Side-chain requirements for a minibinder against a nuclease A inhibitor-like protein

An acidic protein surface poses a chemical problem for a binder: its carboxylates are well solvated, and a partner that displaces their water must offer something in return. The site studied here, on a bacterial nuclease A inhibitor-like protein, spread such groups across loops, strands and helices, among nonpolar side chains that included a tryptophan and a proline.

Target sequence: MNGIDQLKKSSEGLLWISEANYPFEIFTWDNTDILTSALVLKRAGYPPDTPIEVQTLDQFFAPATTEEDWHNEAEKAQVKQYQALEQTLSDCLTDIQVYRLGSTTIDIYIAGKTAEGTVAGLSTKVVET

Starting minibinder, 76 residues: GDVRVKVRREGGKLRVYVKADDASDDDIKRAVFYELLRYREFRRAYPFTLEVIRVDGERYLRFKSPNDELIRIYVN

Predicted complex (target, then binder):
Amino acid sequence: MNGIDQLKKSSEGLLWISEANYPFEIFTWDNTDILTSALVLKRAGYPPDTPIEVQTLDQFFAPATTEEDWHNEAEKAQVKQYQALEQTLSDCLTDIQVYRLGSTTIDIYIAGKTAEGTVAGLSTKVVET
Amino acid sequence: GDVRVKVRREGGKLRVYVKADDASDDDIKRAVFYELLRYREFRRAYPFTLEVIRVDGERYLRFKSPNDELIRIYVN
């Protein structure tokens, strides 16, 4: 099973939670350009002066991947799903960064390099008003 | 038990109001945690702890974070 298939399986059915909830979408960019904020903006169809922030994979996932002592069985299972997704991303991609494009309705690109040297990962959206 | 959570951004602070009917301390923590996870301020305050405390016969949910001292939580 290739890494993209593993990402699809691990992300299926999960929502990223913000002021509005969005699913994860697979993306692949069929080139070997160096992964930069400029590349992400260009490939996402944004002007080069669009606000963009970068955070680590751990920073992005931490609230969803941390088990609490008050969690019930369903919540523990959900934490394990997010932990598995984060692990799959780390297993399938190198040099991962989380790119946050725009303001208010923010496009999220969890992007890294595949074994073939192309840029790929997951995208989602968050709403922050 | 029923727990309702309202979040307001006021003067650079995140104010959280909680109304709980026959809800356990864990029910309150659960409802607050997942509602707050929707907000950037909460995610930016990570890591943090939630603790139910009792002051003068009223319950409060104490939010402690080394990264944010501006969140106040009120429980009815």

All structures and binding effects described here were computed, and none was measured.

In the starting model, the binder's first helix lay against target W70 and E75 and reached the loop around target E19. Its second helix presented arginines to target E53 and E128, and the following loop met target A62, P63 and T66. Each trial made one replacement in the best binder so far, called the working design, and was judged against it.

1. The replacement F33→L altered a first-helix residue whose ring rested on target W70. Predicted binding was much weaker, and the variant could not be placed reliably on the target. Leucine is hydrophobic but smaller and not flat, so it probably made a poor partner for the indole. F33 was retained.

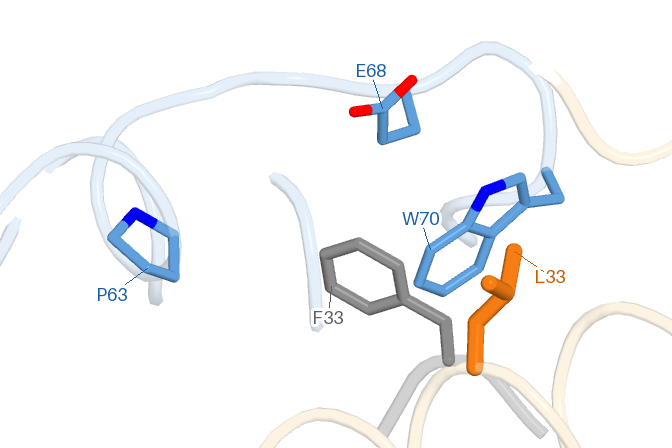
F33→L near target P63, E68 and W70, with the old side chain in gray, the new one in orange and target residues in blue. Each close-up shows one of several predicted models, with close polar atoms joined by dashes; the text goes by what most predictions agree on, which may be fewer bonds.

2. Y46→F removed the hydroxyl from a binder loop tyrosine that touched target A62, P63 and T66 and hydrogen-bonded to T66. Predicted affinity was essentially unchanged, and the replacement was not adopted. Phenylalanine kept the packing without the hydrogen bond, while binder Y34 lost its bond to target H71 and binder R38 lost contacts with target I17 and S18. In this pose, the ring apparently sufficed.

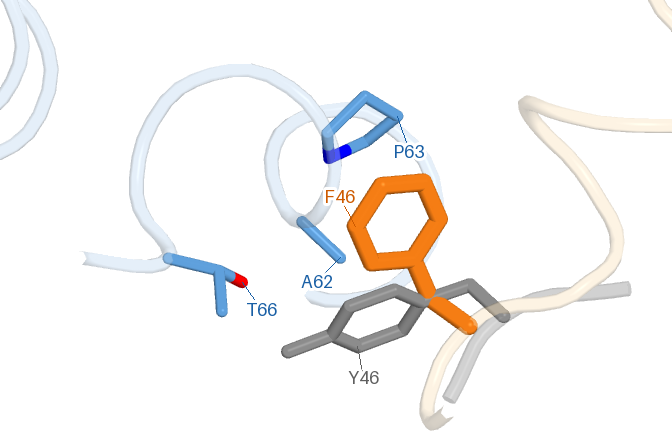
Y46→F beside target A62, P63 and T66.

3. R38→H replaced a first-helix arginine that lay against target I17 and S18 and hydrogen-bonded to target N21 and the backbone of S18 and E19. The variant was predicted to bind more weakly and was set aside. No dependable pose emerged, leaving the cause uncertain, although the short, rigid imidazole may have fitted this loop poorly.

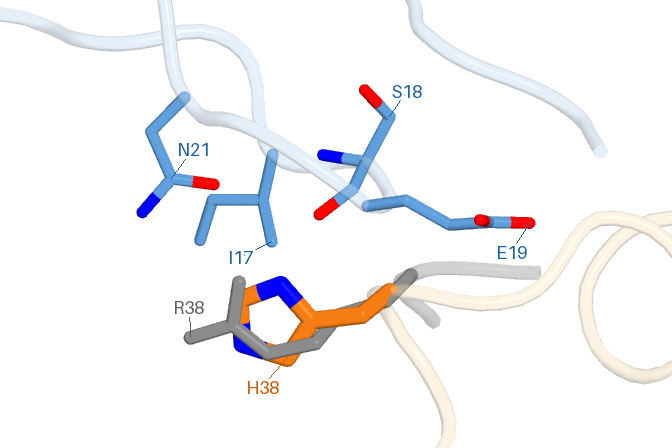
R38→H with target I17, S18, E19 and N21.

4. Y39→W enlarged a binder loop residue that rested against target E19. Predicted affinity increased, and the variant became the working design. The pose shifted, with the new indole lying on target T129. Binder K29 gained a salt bridge to target D69, and binder Y34 switched its hydrogen bond from target H71 to E75. These changes together may have outweighed the costs, which included a lost salt bridge between binder R9 and target E19 and the approach of binder D26 to the like-charged target D69.

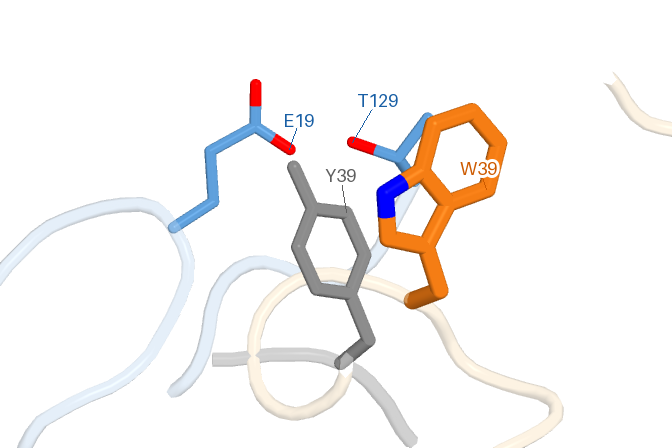
Y39→W with target E19 and T129.

5. R30→Y changed a first-helix arginine that contacted target W70 and E75, hydrogen-bonding to the backbone of the former and forming a salt bridge with the latter. Predicted affinity fell sharply, so R30 stayed. The model gave no trustworthy complex. A neutral, stiff tyrosine presumably could not imitate a guanidinium group serving both a carbonyl and a carboxylate.

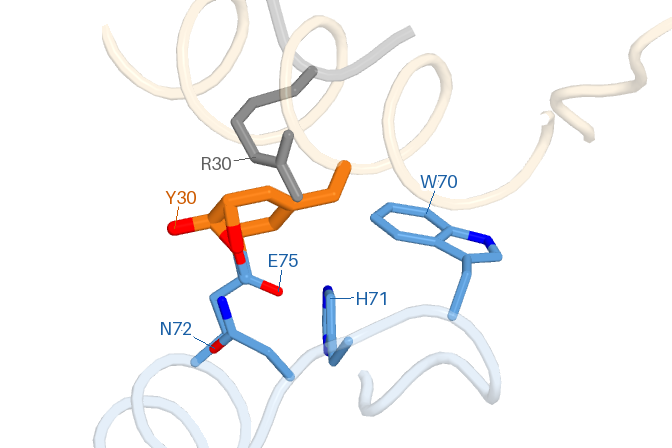
R30→Y near target W70, H71, N72 and E75.

6. Y46→L put an aliphatic side chain in place of the binder tyrosine, which now touched target A62 and P63 and hydrogen-bonded to the A62 backbone. Predicted binding was far weaker, and the variant, which had no well-defined pose, was discarded. Leucine probably lacked both the reach and the polar tip used against this target helix.

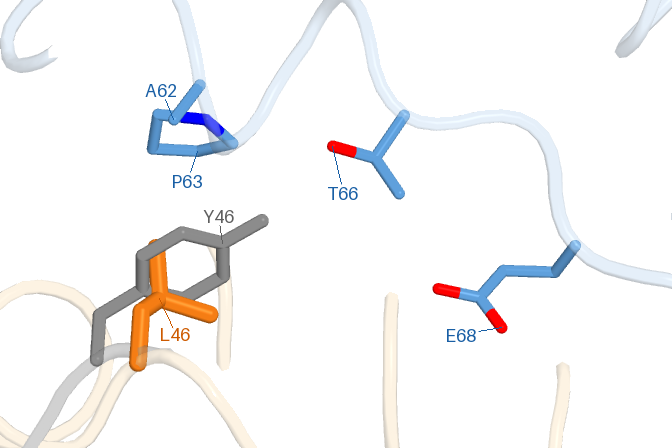
Y46→L beside target A62, P63, T66 and E68.

7. Y46→F was tried again, now in the W39 design, where the tyrosine bonded to the backbone of target A62. This time predicted affinity decreased greatly, and tyrosine was kept. The phenyl ring contacted target A62, P63 and T66 but made no hydrogen bond. Binder R38 and W39 lost their contacts with target E19 and T129, while binder R44 paired with target E53 and neared the positive target R100. The hydroxyl may have helped to hold the shifted pose, which would explain why a replacement tolerated earlier had become costly.

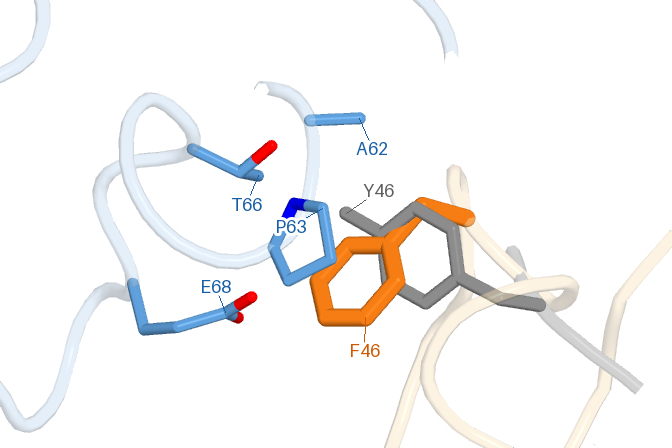
Y46→F with target A62, P63, T66 and E68.

8. R43→D reversed the charge of a second-helix arginine that formed salt bridges with target E53 and E128 while lying against target R100. The variant was predicted to bind much more weakly and was dropped. Its placement was uncertain, but a carboxylate between those glutamates would probably be repelled more than target R100 could compensate.

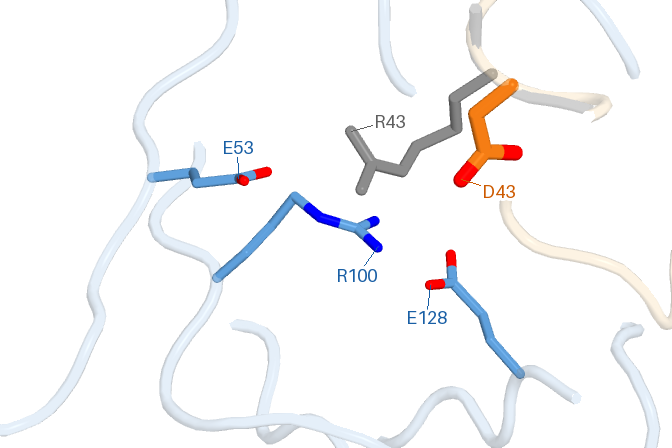
R43→D, with the variant laid onto the earlier design's pose, near target E53, R100 and E128.

9. R30→N shortened and neutralized the binder arginine that linked the backbone of target W70 to target E75. Predicted affinity fell steeply, and the working design stood. No credible pose was found. Asparagine can donate hydrogen bonds, so this result, together with that for tyrosine, suggested a need for arginine's length and charge.

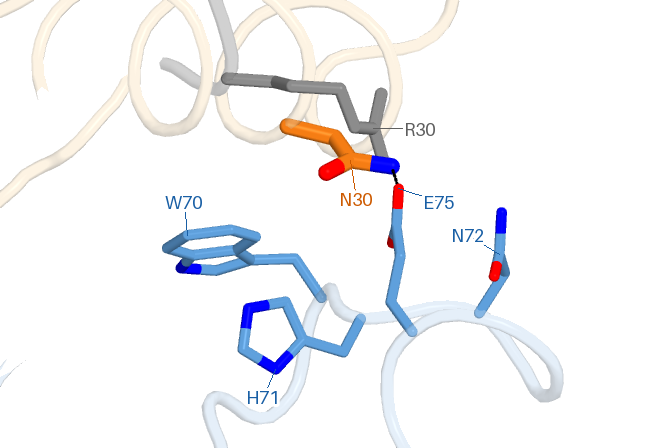
R30→N beside target W70, H71, N72 and E75.

10. F33→L was repeated in the W39 design, where the phenylalanine still leaned on target W70. Predicted binding was again much weaker, with no settled arrangement of the two chains, and F33 remained. The shift in pose had apparently not relaxed the preference for a ring.

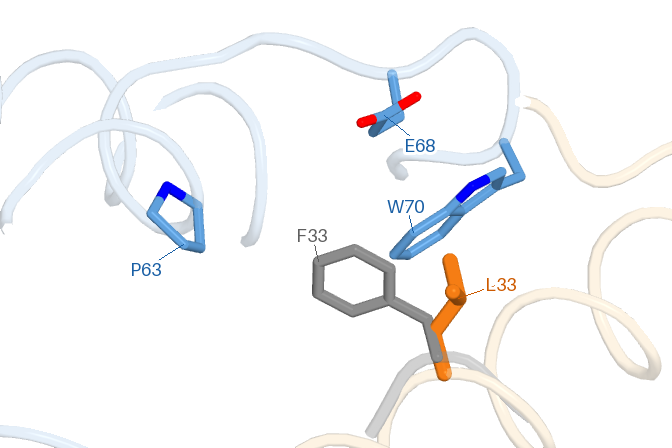
F33→L, with the variant superposed on the earlier design's pose, near target P63, E68 and W70.

11. R43→E placed a longer acid at the binder position that bridged target E53 and E128. Predicted affinity decreased markedly, and the variant was rejected. It could not be positioned with confidence. Because glutamate fared like aspartate despite its extra methylene, charge seemed a likelier cause than reach.

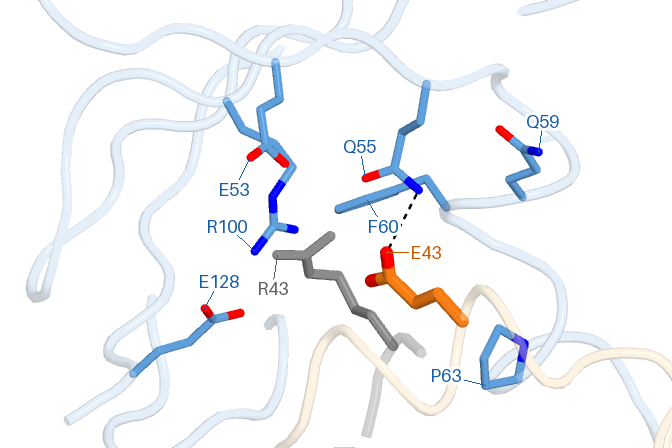
R43→E among target residues including E53, Q55, R100 and E128.

12. K29→S trimmed a first-helix lysine that paired with target D69 and lay along target W70. The variant was predicted to bind far more weakly, so lysine stayed. No reliable complex was obtained. Serine offers neither a charge nor a long aliphatic stem and is less favorable in helices, and any of these differences could have contributed.

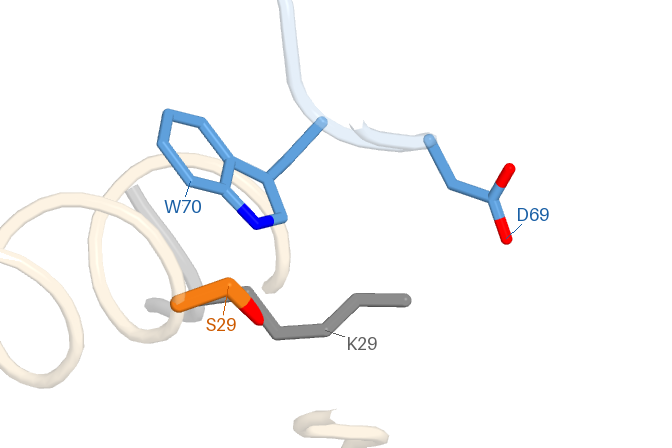
K29→S with target D69 and W70.

13. Y46→W introduced a larger ring where the binder tyrosine met target A62 and P63. Predicted affinity fell by a wide margin, and the replacement was not kept. The pose was unresolved, but the indole may have been too bulky, or its NH badly placed to reach the backbone of target A62.

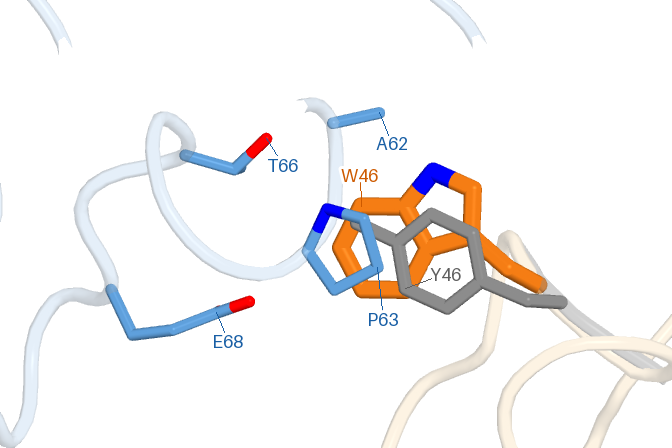
Y46→W near target A62, P63, T66 and E68.

14. Y34→F removed the hydroxyl of a first-helix tyrosine that touched target W70 and hydrogen-bonded to target E75. Predicted binding was much weaker, and Y34 was retained. The variant had no convincing pose. A wholly nonpolar ring probably suited the surroundings of this carboxylate less well than a phenol did.

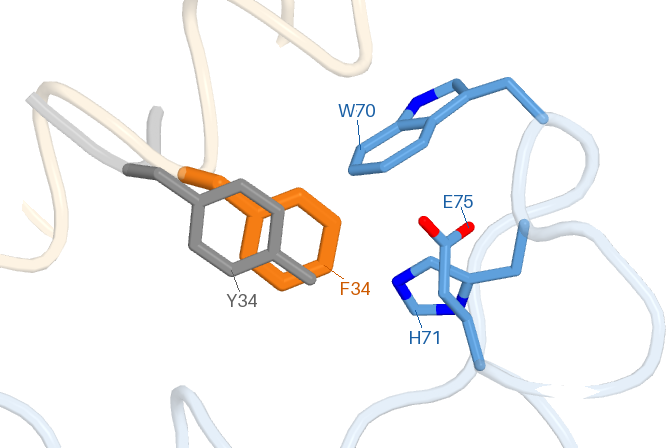
Y34→F beside target W70, H71 and E75.

15. S65→G changed a binder loop residue that had no persistent contact with the target. Predicted affinity rose substantially, and G65 joined W39 in the working design. Glycine made no lasting contact either. Elsewhere, binder R40 and R44 gained salt bridges to target E128 and E53, respectively, while binder R9 and Y34 lost their hydrogen bonds to target T129 and E75. The Y34 bond was thus dispensable in this setting. Glycine may have eased the loop's backbone geometry, but the contacts did not establish a cause.

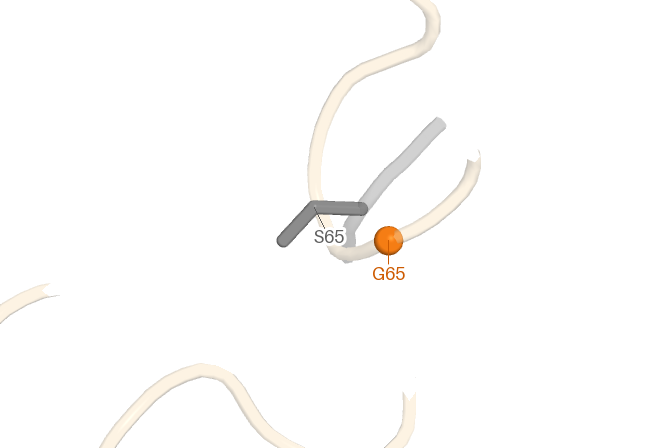
S65→G, with no target residue close enough to be drawn.

16. F33→V put a β-branched side chain in place of the binder ring that adjoined target W70. Predicted affinity decreased sharply, and the working design was unchanged. No dependable binding mode appeared. Valine has even less reach than leucine and a lower helix propensity, so it probably left the indole poorly covered.

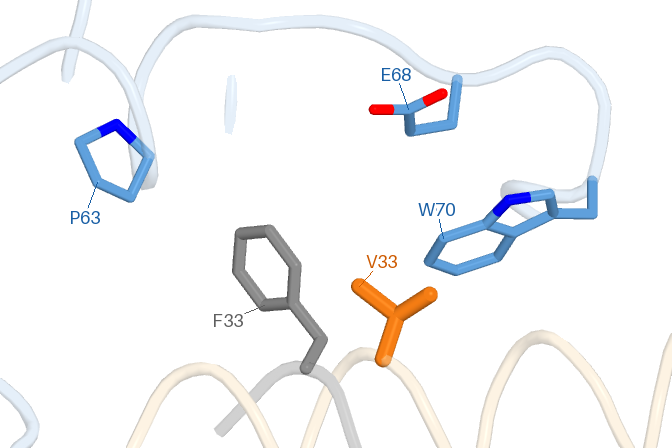
F33→V with target P63, E68 and W70.

17. F33→P placed proline at the same helical contact with target W70. This variant was also predicted to bind far more weakly and was discarded. Its position on the target was undefined. Besides removing the aromatic surface, proline lacks a backbone NH and may have distorted the first helix.

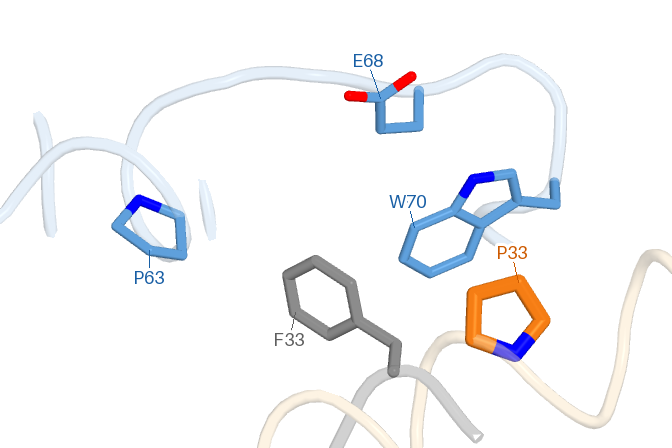
F33→P near target P63, E68 and W70.

18. K19→R exchanged one cation for another on the binder's second strand, at a position without steady target contact. Predicted binding was stronger, and R19 was carried forward. The arginine likewise did not engage the target consistently. Binder R9 and Y34 regained their hydrogen bonds to target T129 and E75, and binder L37 met target I17, whereas the second helix lost some contacts with target E53 and E128. The benefit was presumably indirect, and this exchange of contacts did not clearly explain it.

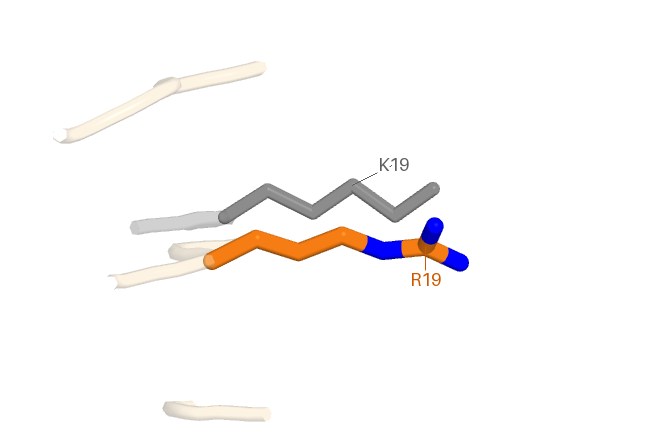
K19→R on the binder, with no target residue near enough to be shown.

19. R38→A truncated a binder arginine that now formed a salt bridge with target E19 and a backbone-to-backbone hydrogen bond with target T129. Predicted affinity stayed about the same, and the replacement was not adopted. Alanine lost the salt bridge but preserved the backbone bond, suggesting that the ion pair added little. The earlier result with histidine may therefore have reflected that ring's shape or the different pose.

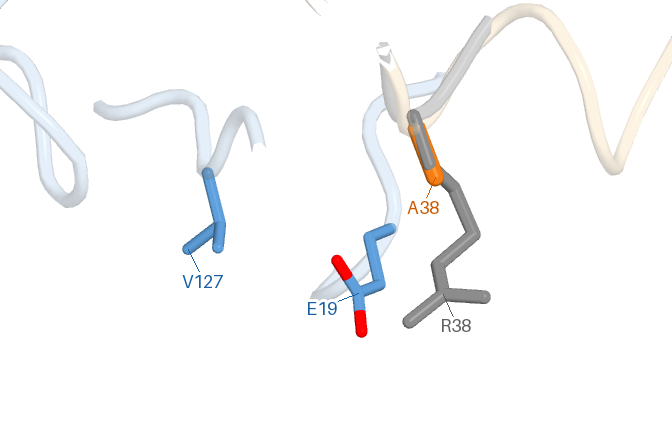
R38→A with target E19 and V127.

The best design overall carried Y39→W, S65→G and K19→R. It was predicted to bind much more tightly than the starting minibinder, and its interface was modelled with confidence.

Final sequence: GDVRVKVRREGGKLRVYVRADDASDDDIKRAVFYELLRWREFRRAYPFTLEVIRVDGERYLRFKGPNDELIRIYVN

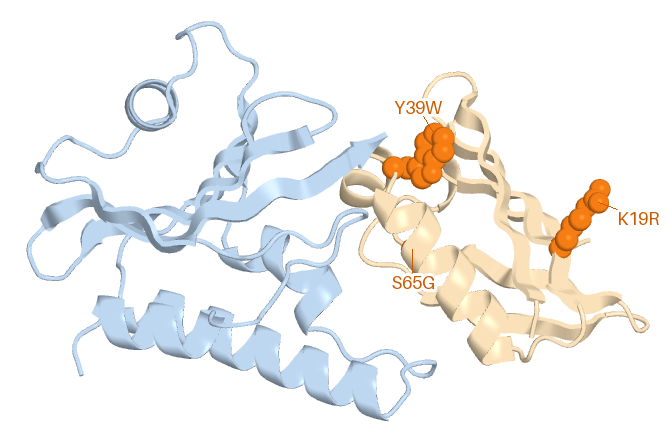
The whole final complex, with the target in pale blue, the binder in pale orange and the side chains that differ from the start as orange spheres.

Taken together, the predictions favored a binder helix that surrounded target W70 and paired with the acids beside it. This meant phenylalanine at binder position 33, tyrosine at 34, and long cations at 29 and 30, with lysine facing target D69 and arginine facing target E75. Elsewhere they favored arginine at binder position 43, between target E53 and E128, and tryptophan at 39, against target T129. Once W39 was present, tyrosine was preferred at binder position 46, offering both a ring and a hydroxyl to the helix around target A62 and P63.

Away from the interface, the predictions favored glycine at binder position 65 and arginine at 19, for reasons that remained unclear. Binder position 38 tolerated alanine in the final design, although histidine lowered predicted affinity in the starting one. The binder replacements most disfavored were smaller nonaromatic residues at 33, neutral residues at 29 or 30, acids at 43, removal of the hydroxyl at 34 and, in the shifted pose, leucine, phenylalanine or tryptophan at 46.